Client: The target is an alkylhydroperoxidase AhpD family core domain-containing protein from an unclassified Pseudomonas.

Target sequence: MRSSLDVHQASPGAIKAMQALEQAVNRLPLAPSLMLLVKLRVSQLNGCAGSVERYSQDACLQGESERRLYAVPVWRDSPLFDARERAALNWSESVTRITSTHAPDADYAWLCEYFSESERVDLTLLIATINSVNRLSVSLRR

Starting binder sequence: SREVAREFERLREKYKDDPGDKRYRRQLRDLYDYGAREFKRARDEMRRRGDASDRERQALKDLGAVTIEAFNTASDID

Structure prediction before any mutation:
């Protein structure tokens, strides 16, 4: 049964490296509230229930508005997110669905309006890392 | 609350020589769950009573921060 797998025992070196990457990403200089919105949205898109629960709870623990959290799945139609947050959420969707979107120039141009070069790299690393975490959890039924 | 912070320090000291121990990770996740419940309880009580003091608001903020740190120490994987 997939949920009985001990990934730490099965691949201790690689799992340790993934944990280190996640910790490094958590220390990026992006605003913590922005990073949690991104983590939550990526996890919703991937259907990772545990991550959705964790990141929405973390956002609450950081003082995030319940109304904003409820609105994240429909952020495009909500006035509760500012232009920088909307650009990050759009990029999160674009990169997460990369097999369909190919992260088109229009999405990247939008990101450039609100994020510096280093911030764009950081945000993309955050998105990629959370996708990896979600994929491991969902595929192995963890 | 200082209770969550003290327990986090106790766990970190107990497992300082083997921070990858499964029991450590599980206990950190349990601490996260406890801290989150205490945060919600305190927040809801403060909302119900009305205006909170600056000290109470800071204490709630500190509880949230240490609770998140406990989970980050436990890692999302495993």
């Amino acid at each position: 049964m997939r949920s009985s797998l001990d990934v730490h025992q099965a691949s201790p070196g690689a799992i340790k490296a993934m944990q280190a990457l996640e910790q490094a990403v958590n220390r990026l200089p992006l605003a913590p509230s922005l990073m949690l919105l991104v983590k939550l949205r990526v996890s919703q898109l991937n259907g990772c229930a545990g991550s959705v629960e964790r990141y929405s709870q973390d956002a609450c623990l950081q003082g995030e508005s319940e109304r904003r959290l409820y609105a994240v799945p429909v952020w495009r139609d909500s006035p509760l997110f500012d232009a920088r947050e909307r650009a990050a959420l759009n990029w999160s969707e674009s990169v997460t669905r990369i097999t369909s979107t190919h992260a088109p120039d229009a999405d990247y141009a939008w990101l450039c309006e609100y994020f510096s070069e280093s911030e764009r790299v950081d945000l993309t690393l955050l998105i990629a890392t959370i996708n990896s975490v979600n994929r491991l959890s969902v595929s192995l039924r963890r | 609350s200082r209770e969550v912070a003290r327990e986090f320090e106790r766990l970190r000291e107990k497992y300082k020589d083997d921070p990858g121990d499964k029991r450590y990770r599980r206990q950190l996740r349990d601490l996260y769950d406890y801290g989150a419940r205490e945060f919600k309880r305190a927040r809801d009580e403060m909302r119900r009573r009305g205006d909170a003091s600056d000290r109470e608001r800071q204490a709630l903020k500190d509880l949230g921060a240490v609770t998140i740190e406990a989970f980050n120490t436990a890692s999302d994987i495993d």

Consultant: Every structure, and every gain, loss or neutral effect, is a computational estimate rather than a measurement.

Client: Does Phe71→Ile + Asp78→Ile strengthen or weaken the complex?

Consultant: It is predicted to weaken it greatly. Ile71, in the binder's third helix, only grazes target Arg54, where phenylalanine rested. Terminal Ile78 loses aspartate's contacts with target His8 and Arg142, including a salt bridge, and the binder shifts. Either mutation could be responsible.

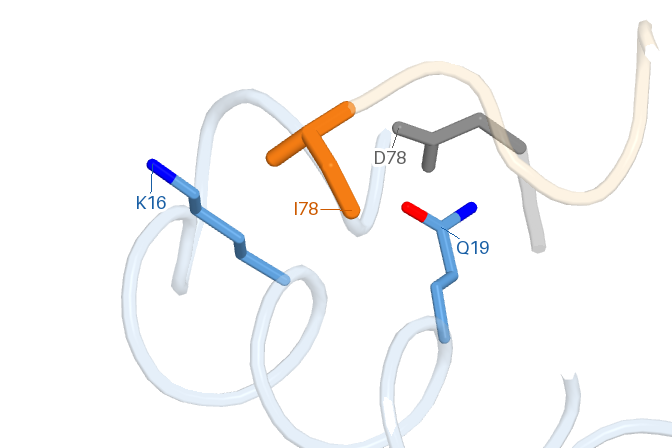
Asp78→Ile near target Lys16 and Gln19, with the old binder overlaid on the new pose; old side chains are gray, new ones orange and target residues blue. Each close-up shows one of several predicted models, with close polar atoms joined by dashes; a bond that most other predictions lack is treated as absent in the text.

Client: Could you help me understand how Tyr24→Ser + Asp76→Ser affects recognition?

Consultant: Predicted recognition improves. In the binder's tail, Asp76 formed a salt bridge with target Arg54 but sat beside negatively charged Glu22. Neutral serine hydrogen-bonds to both, plausibly relieving repulsion. Position 24 makes no lasting contact either way, though its contribution cannot be separated. This mutant becomes the parent sequence.

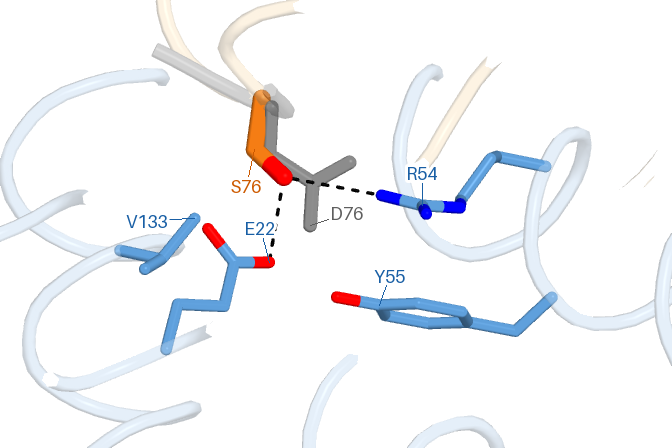
Asp76→Ser with target Glu22, Arg54, Tyr55 and Val133.

Client: Does Phe71→Glu show enhanced affinity over the parent sequence?

Consultant: No, predicted affinity is greatly diminished. Glutamate only brushes target Arg54 and Asp58, and binder Asn72 loses its hydrogen bond to Arg54. A broad ring apparently suits the arginine better than an opposite charge does.

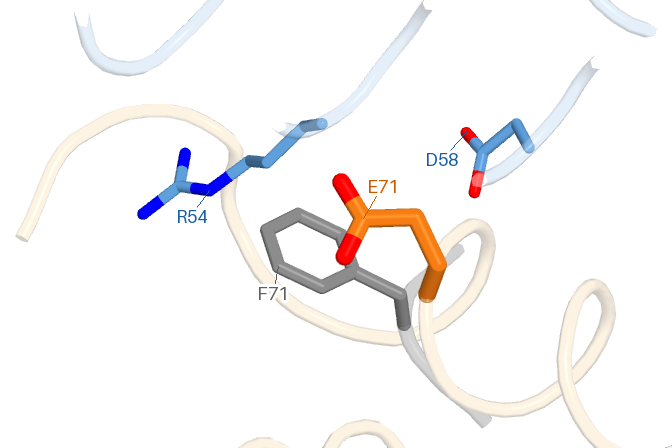
Phe71→Glu with target Arg54 and Asp58.

Client: I'm considering ordering Lys40→Asn + Asp78→Thr. Does it bind better or worse?

Consultant: Much worse, in the predictions. Position 40, previously without lasting contact, skims target Gln57, while Thr78 loses the backbone hydrogen bond to target Arg142. The tail gains bonds to target Glu22, but binder Tyr32 loses its bond to the Arg54 backbone, which may matter more.

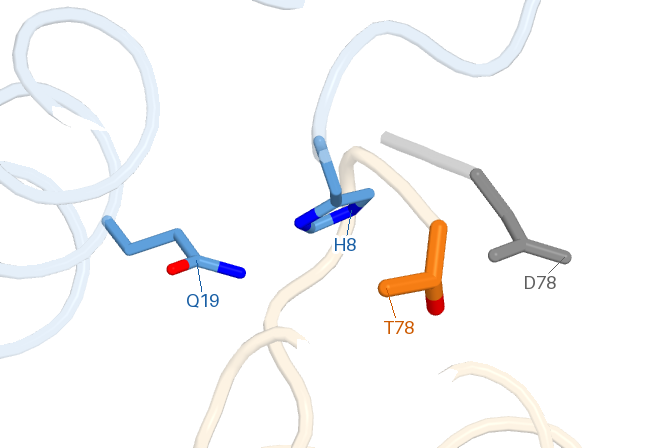
Asp78→Thr with target His8 and Gln19.

Client: Does Tyr32→Leu strengthen or weaken the complex?

Consultant: It weakens the modelled complex sharply, leaving no reliable placement. From the binder's second helix, Tyr32 hydrogen-bonds to target Gln57, Asp58 and the Arg54 backbone, and lies against Leu61. Leucine has neither ring nor hydroxyl, so it probably cannot anchor there.

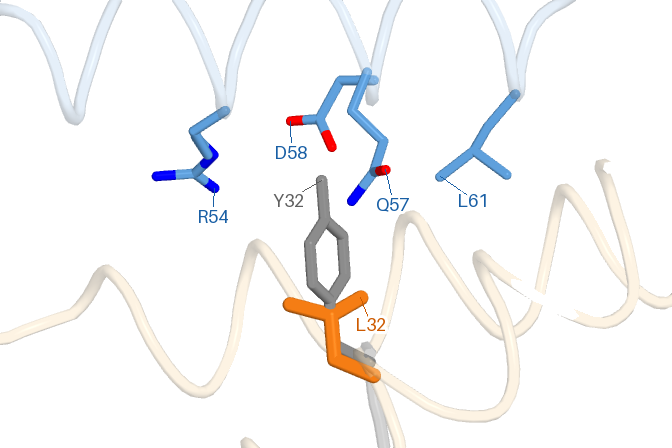
Tyr32→Leu overlaid on the parent pose, with target Arg54, Gln57, Asp58 and Leu61.

Client: How does Ala36→Leu + Ile68→Thr affect recognition?

Consultant: Predicted recognition suffers badly. Binder Leu36 keeps alanine's contact with target Gln57 and adds Leu61. But where Ile68 nestled against target Asp58, Leu61 and Gln62, smaller, polar threonine hardly reaches Leu61. Binder Tyr32 also loses hydrogen bonds. Crowding or lost packing could explain it.

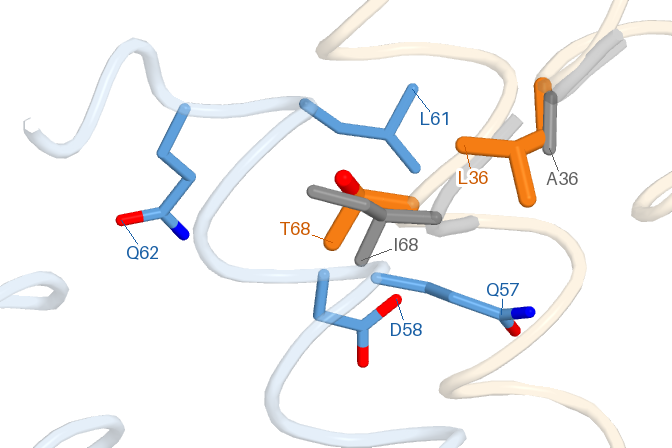
Ala36→Leu + Ile68→Thr with target Gln57, Asp58, Leu61 and Gln62.

Client: Does Phe39→Leu + Thr67→Ser enhance affinity?

Consultant: No, expected affinity falls steeply, and the binder's placement becomes uncertain. Phe39 covered target Cys60 and Leu61, and Thr67 also touched Leu61. Shrinking both probably leaves this hydrophobic patch poorly covered.

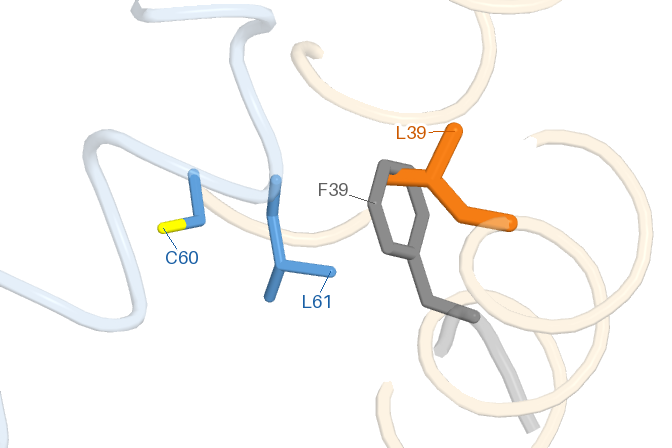
Phe39→Leu with target Cys60 and Leu61.

Client: If I order Lys22→Asp + Lys40→Glu, should I expect better or worse binding?

Consultant: Far worse, with no dependable predicted arrangement. Binder Lys22 only grazed target Asp6, and Lys40 had no persistent partner, so lost contacts explain little. Reversing both charges might repel acidic target residues.

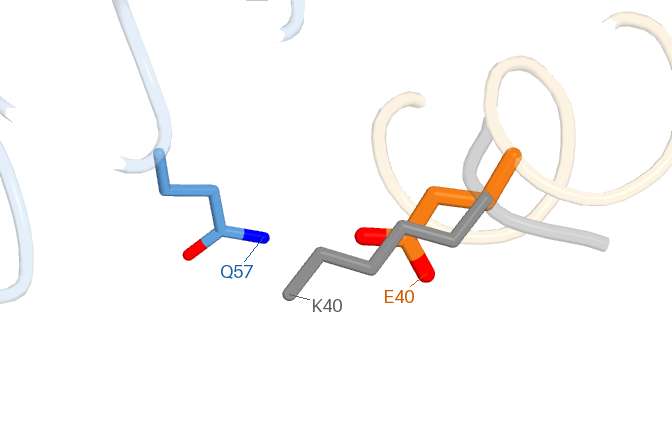
Lys40→Glu with target Gln57.

Client: Does Arg12→Lys + Asp21→Ser strengthen or weaken the complex?

Consultant: It strengthens the predicted complex and becomes the parent sequence. Position 12 lies in the binder's first helix and 21 in the following loop. Neither holds onto the target before or after, so contacts don't explain the gain.

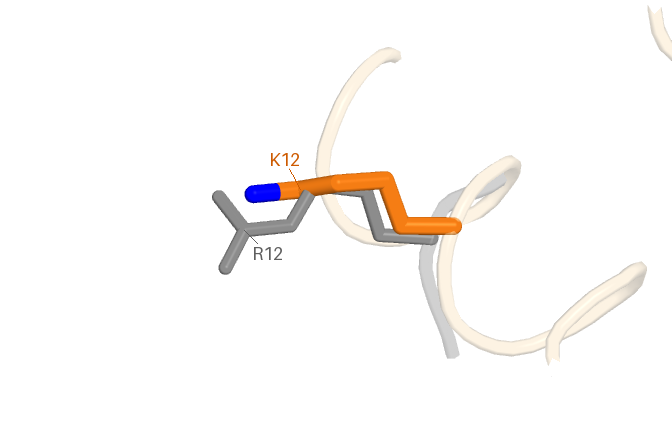
Arg12→Lys, with no target residue close enough to draw.

Client: I wonder what Ala36→Glu + Thr67→Asp does to recognition.

Consultant: Computed recognition suffers severely, and no convincing placement emerges. Binder Ala36 sat against target Gln57, and Thr67 against Leu61. Carboxylates are costly to bury, so they probably fit poorly around that leucine.

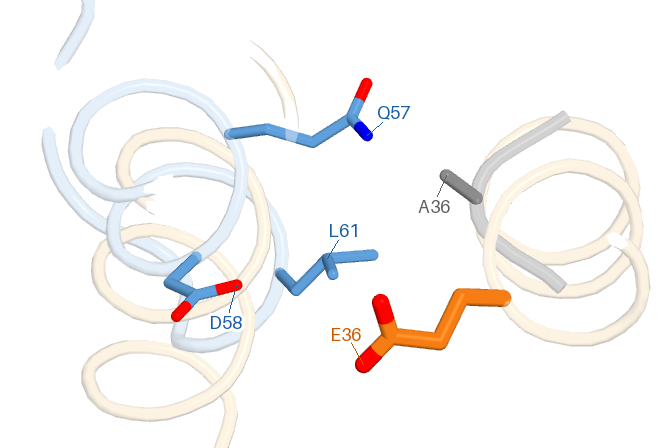
Ala36→Glu overlaid on the parent pose, with target Gln57, Asp58 and Leu61.

Client: Does Phe71→Glu + Asp78→Glu have enhanced affinity?

Consultant: No, predicted affinity is diminished. Here Glu71 keeps contact with target Arg54 and forms a salt bridge, but sits near like-charged Asp58. Glu78 gains a backbone hydrogen bond to target Arg142, which aspartate only skimmed. However, binder Tyr32, Asn72 and Ser76 lose their bonds to Arg54, a loss the salt bridge apparently cannot offset.

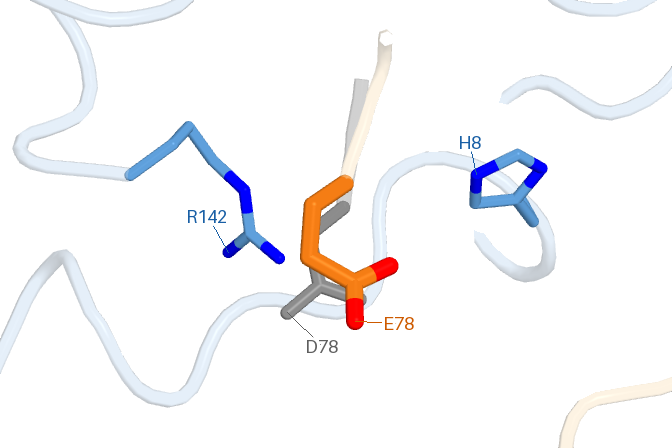
Asp78→Glu with target His8 and Arg142.

Client: Would an order of Phe39→Leu + Asp78→Phe get me a better or worse binder?

Consultant: Predicted binding drops sharply, without a trustworthy pose. Asp78 touched the target only lightly, whereas Phe39 covered its Cys60 and Leu61. Both Leu39 mutants fare badly, suggesting the ring matters, though neither isolates it.

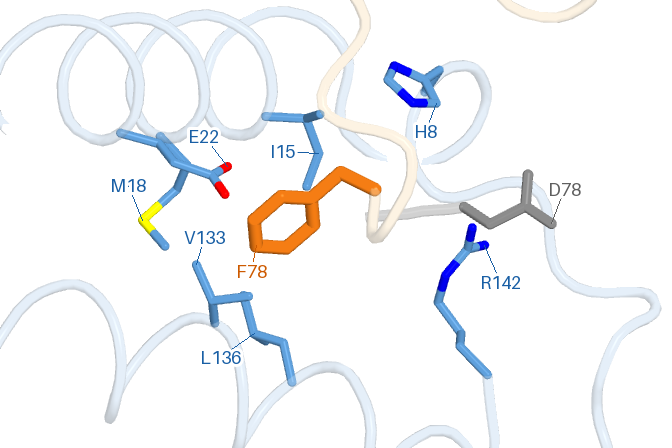
Asp78→Phe with target His8, Ile15, Met18 and Arg142 among its surroundings.

Client: Does Ile68→Phe strengthen or weaken the complex?

Consultant: It weakens it considerably in the model. The ring keeps target Asp58 and Gln62 but trades Leu61 for the target's Leu36. Binder Tyr32, Asn72 and Ser76 lose their bonds to target Arg54, suggesting the bulk disturbs the neighbouring fit.

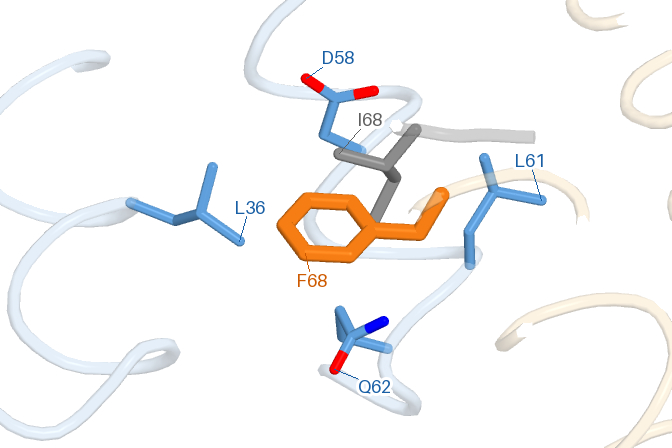
Ile68→Phe with target Leu36, Asp58, Leu61 and Gln62.

Client: Help me understand the effect of Tyr32→Phe + Thr73→Ser on recognition.

Consultant: Predicted recognition suffers greatly. Phe32 still rests on target Gln57 and Leu61 but, lacking the hydroxyl, loses tyrosine's hydrogen bonds. Ser73 also loses threonine's backbone bond to target Gln19, so the hydroxyl is only a likely explanation.

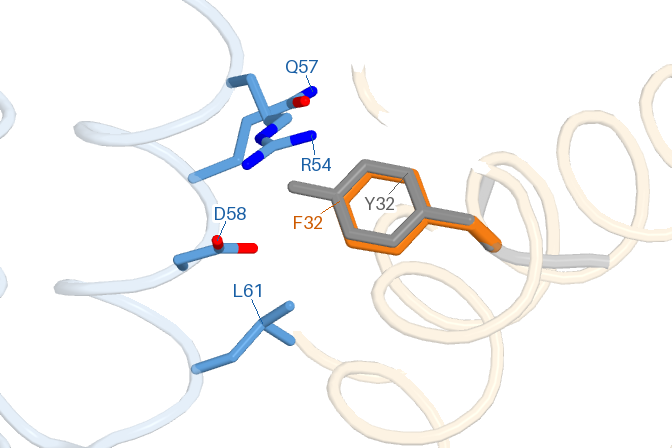
Tyr32→Phe with target Arg54, Gln57, Asp58 and Leu61.

Client: Is affinity enhanced with Tyr32→Phe + Asp78→Arg?

Consultant: No, computed affinity is far lower, and the pose is unreliable. The hydroxyl is again missing, while the loosely held terminus gains a positive side chain near target Arg142. Either could contribute.

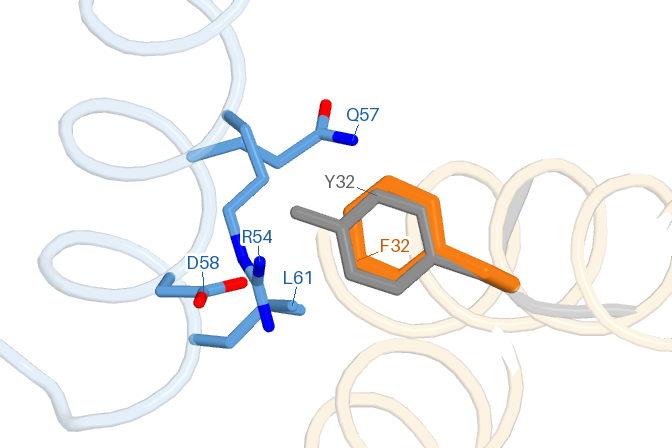
Tyr32→Phe overlaid on the parent pose, with target Arg54, Gln57, Asp58 and Leu61.

Client: I might order Tyr32→Lys + Ile68→Tyr. Better or worse?

Consultant: Much worse, by prediction. Lys32 gives up tyrosine's bonds and packing and puts positive charge near target Arg54. Tyr68, like phenylalanine, swaps target Leu61 for Leu36. A salt bridge gained between binder Arg43 and target Glu66 apparently cannot compensate.

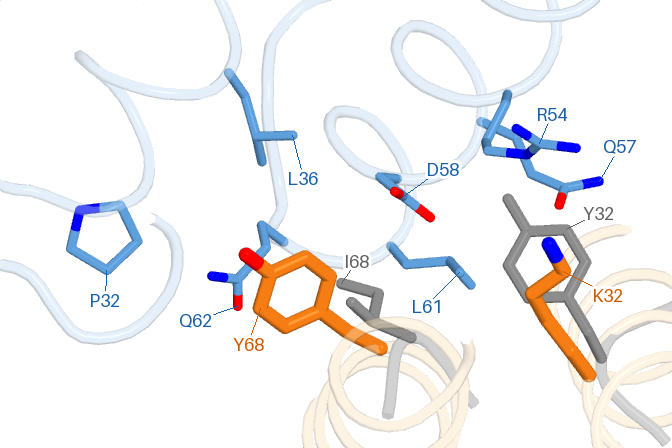
Tyr32→Lys + Ile68→Tyr with target Leu36, Arg54, Gln57, Asp58 and Leu61.

Client: Does Ser75→Gly strengthen or weaken the complex?

Consultant: It is predicted to strengthen it, and is kept. Serine brushed target His8 and Gln19; glycine brushes Gln19 and Glu22. Nearby, binder Ser76 and Asp78 gain backbone hydrogen bonds to target Glu22 and His8 respectively, and Tyr32 gains packing against Asp58. Glycine's flexibility may let the tail settle.

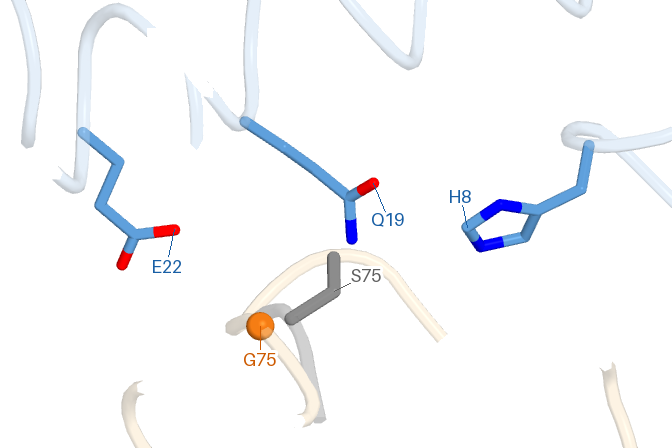
Ser75→Gly with target His8, Gln19 and Glu22.

Client: Which design is best overall?

Consultant: The one carrying Arg12→Lys + Asp21→Ser + Tyr24→Ser + Ser75→Gly + Asp76→Ser. Its predicted binding is far better than the start's, with a confidently modelled interface.

Final sequence: SREVAREFERLKEKYKDDPGSKRSRRQLRDLYDYGAREFKRARDEMRRRGDASDRERQALKDLGAVTIEAFNTAGSID

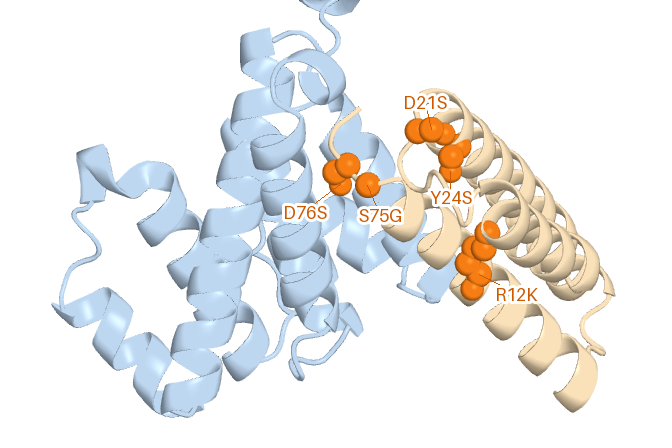
The final complex, target pale blue and binder pale orange, with side chains that differ from the start as orange spheres.

Client: What does this target want from a binder?

Consultant: The predictions favor a snug fit along the target helix from Arg54 to Leu61. Binder Tyr32 supplies a ring and hydrogen bonds, Phe39 covers Cys60 and Leu61, and branched, hydrophobic Ile68 meets Leu61. Small Ala36 and uncharged Thr67 complete that patch, though evidence for 36, 39 and 67 comes from paired mutations. Phe71 and Asn72 hold target Arg54, while Arg47 pairs with target Glu66.

In the tail, they favor flexible Gly75, neutral Ser76 between target Glu22 and Arg54, and hydrophobic Ile77 against target Ile15 and Met18. They disfavor replacing Tyr32 or Phe71, aromatic bulk at 68, and added acids around the central patch. Even a new salt bridge can accompany weaker predicted binding when the hydrogen bonds around Arg54 are lost.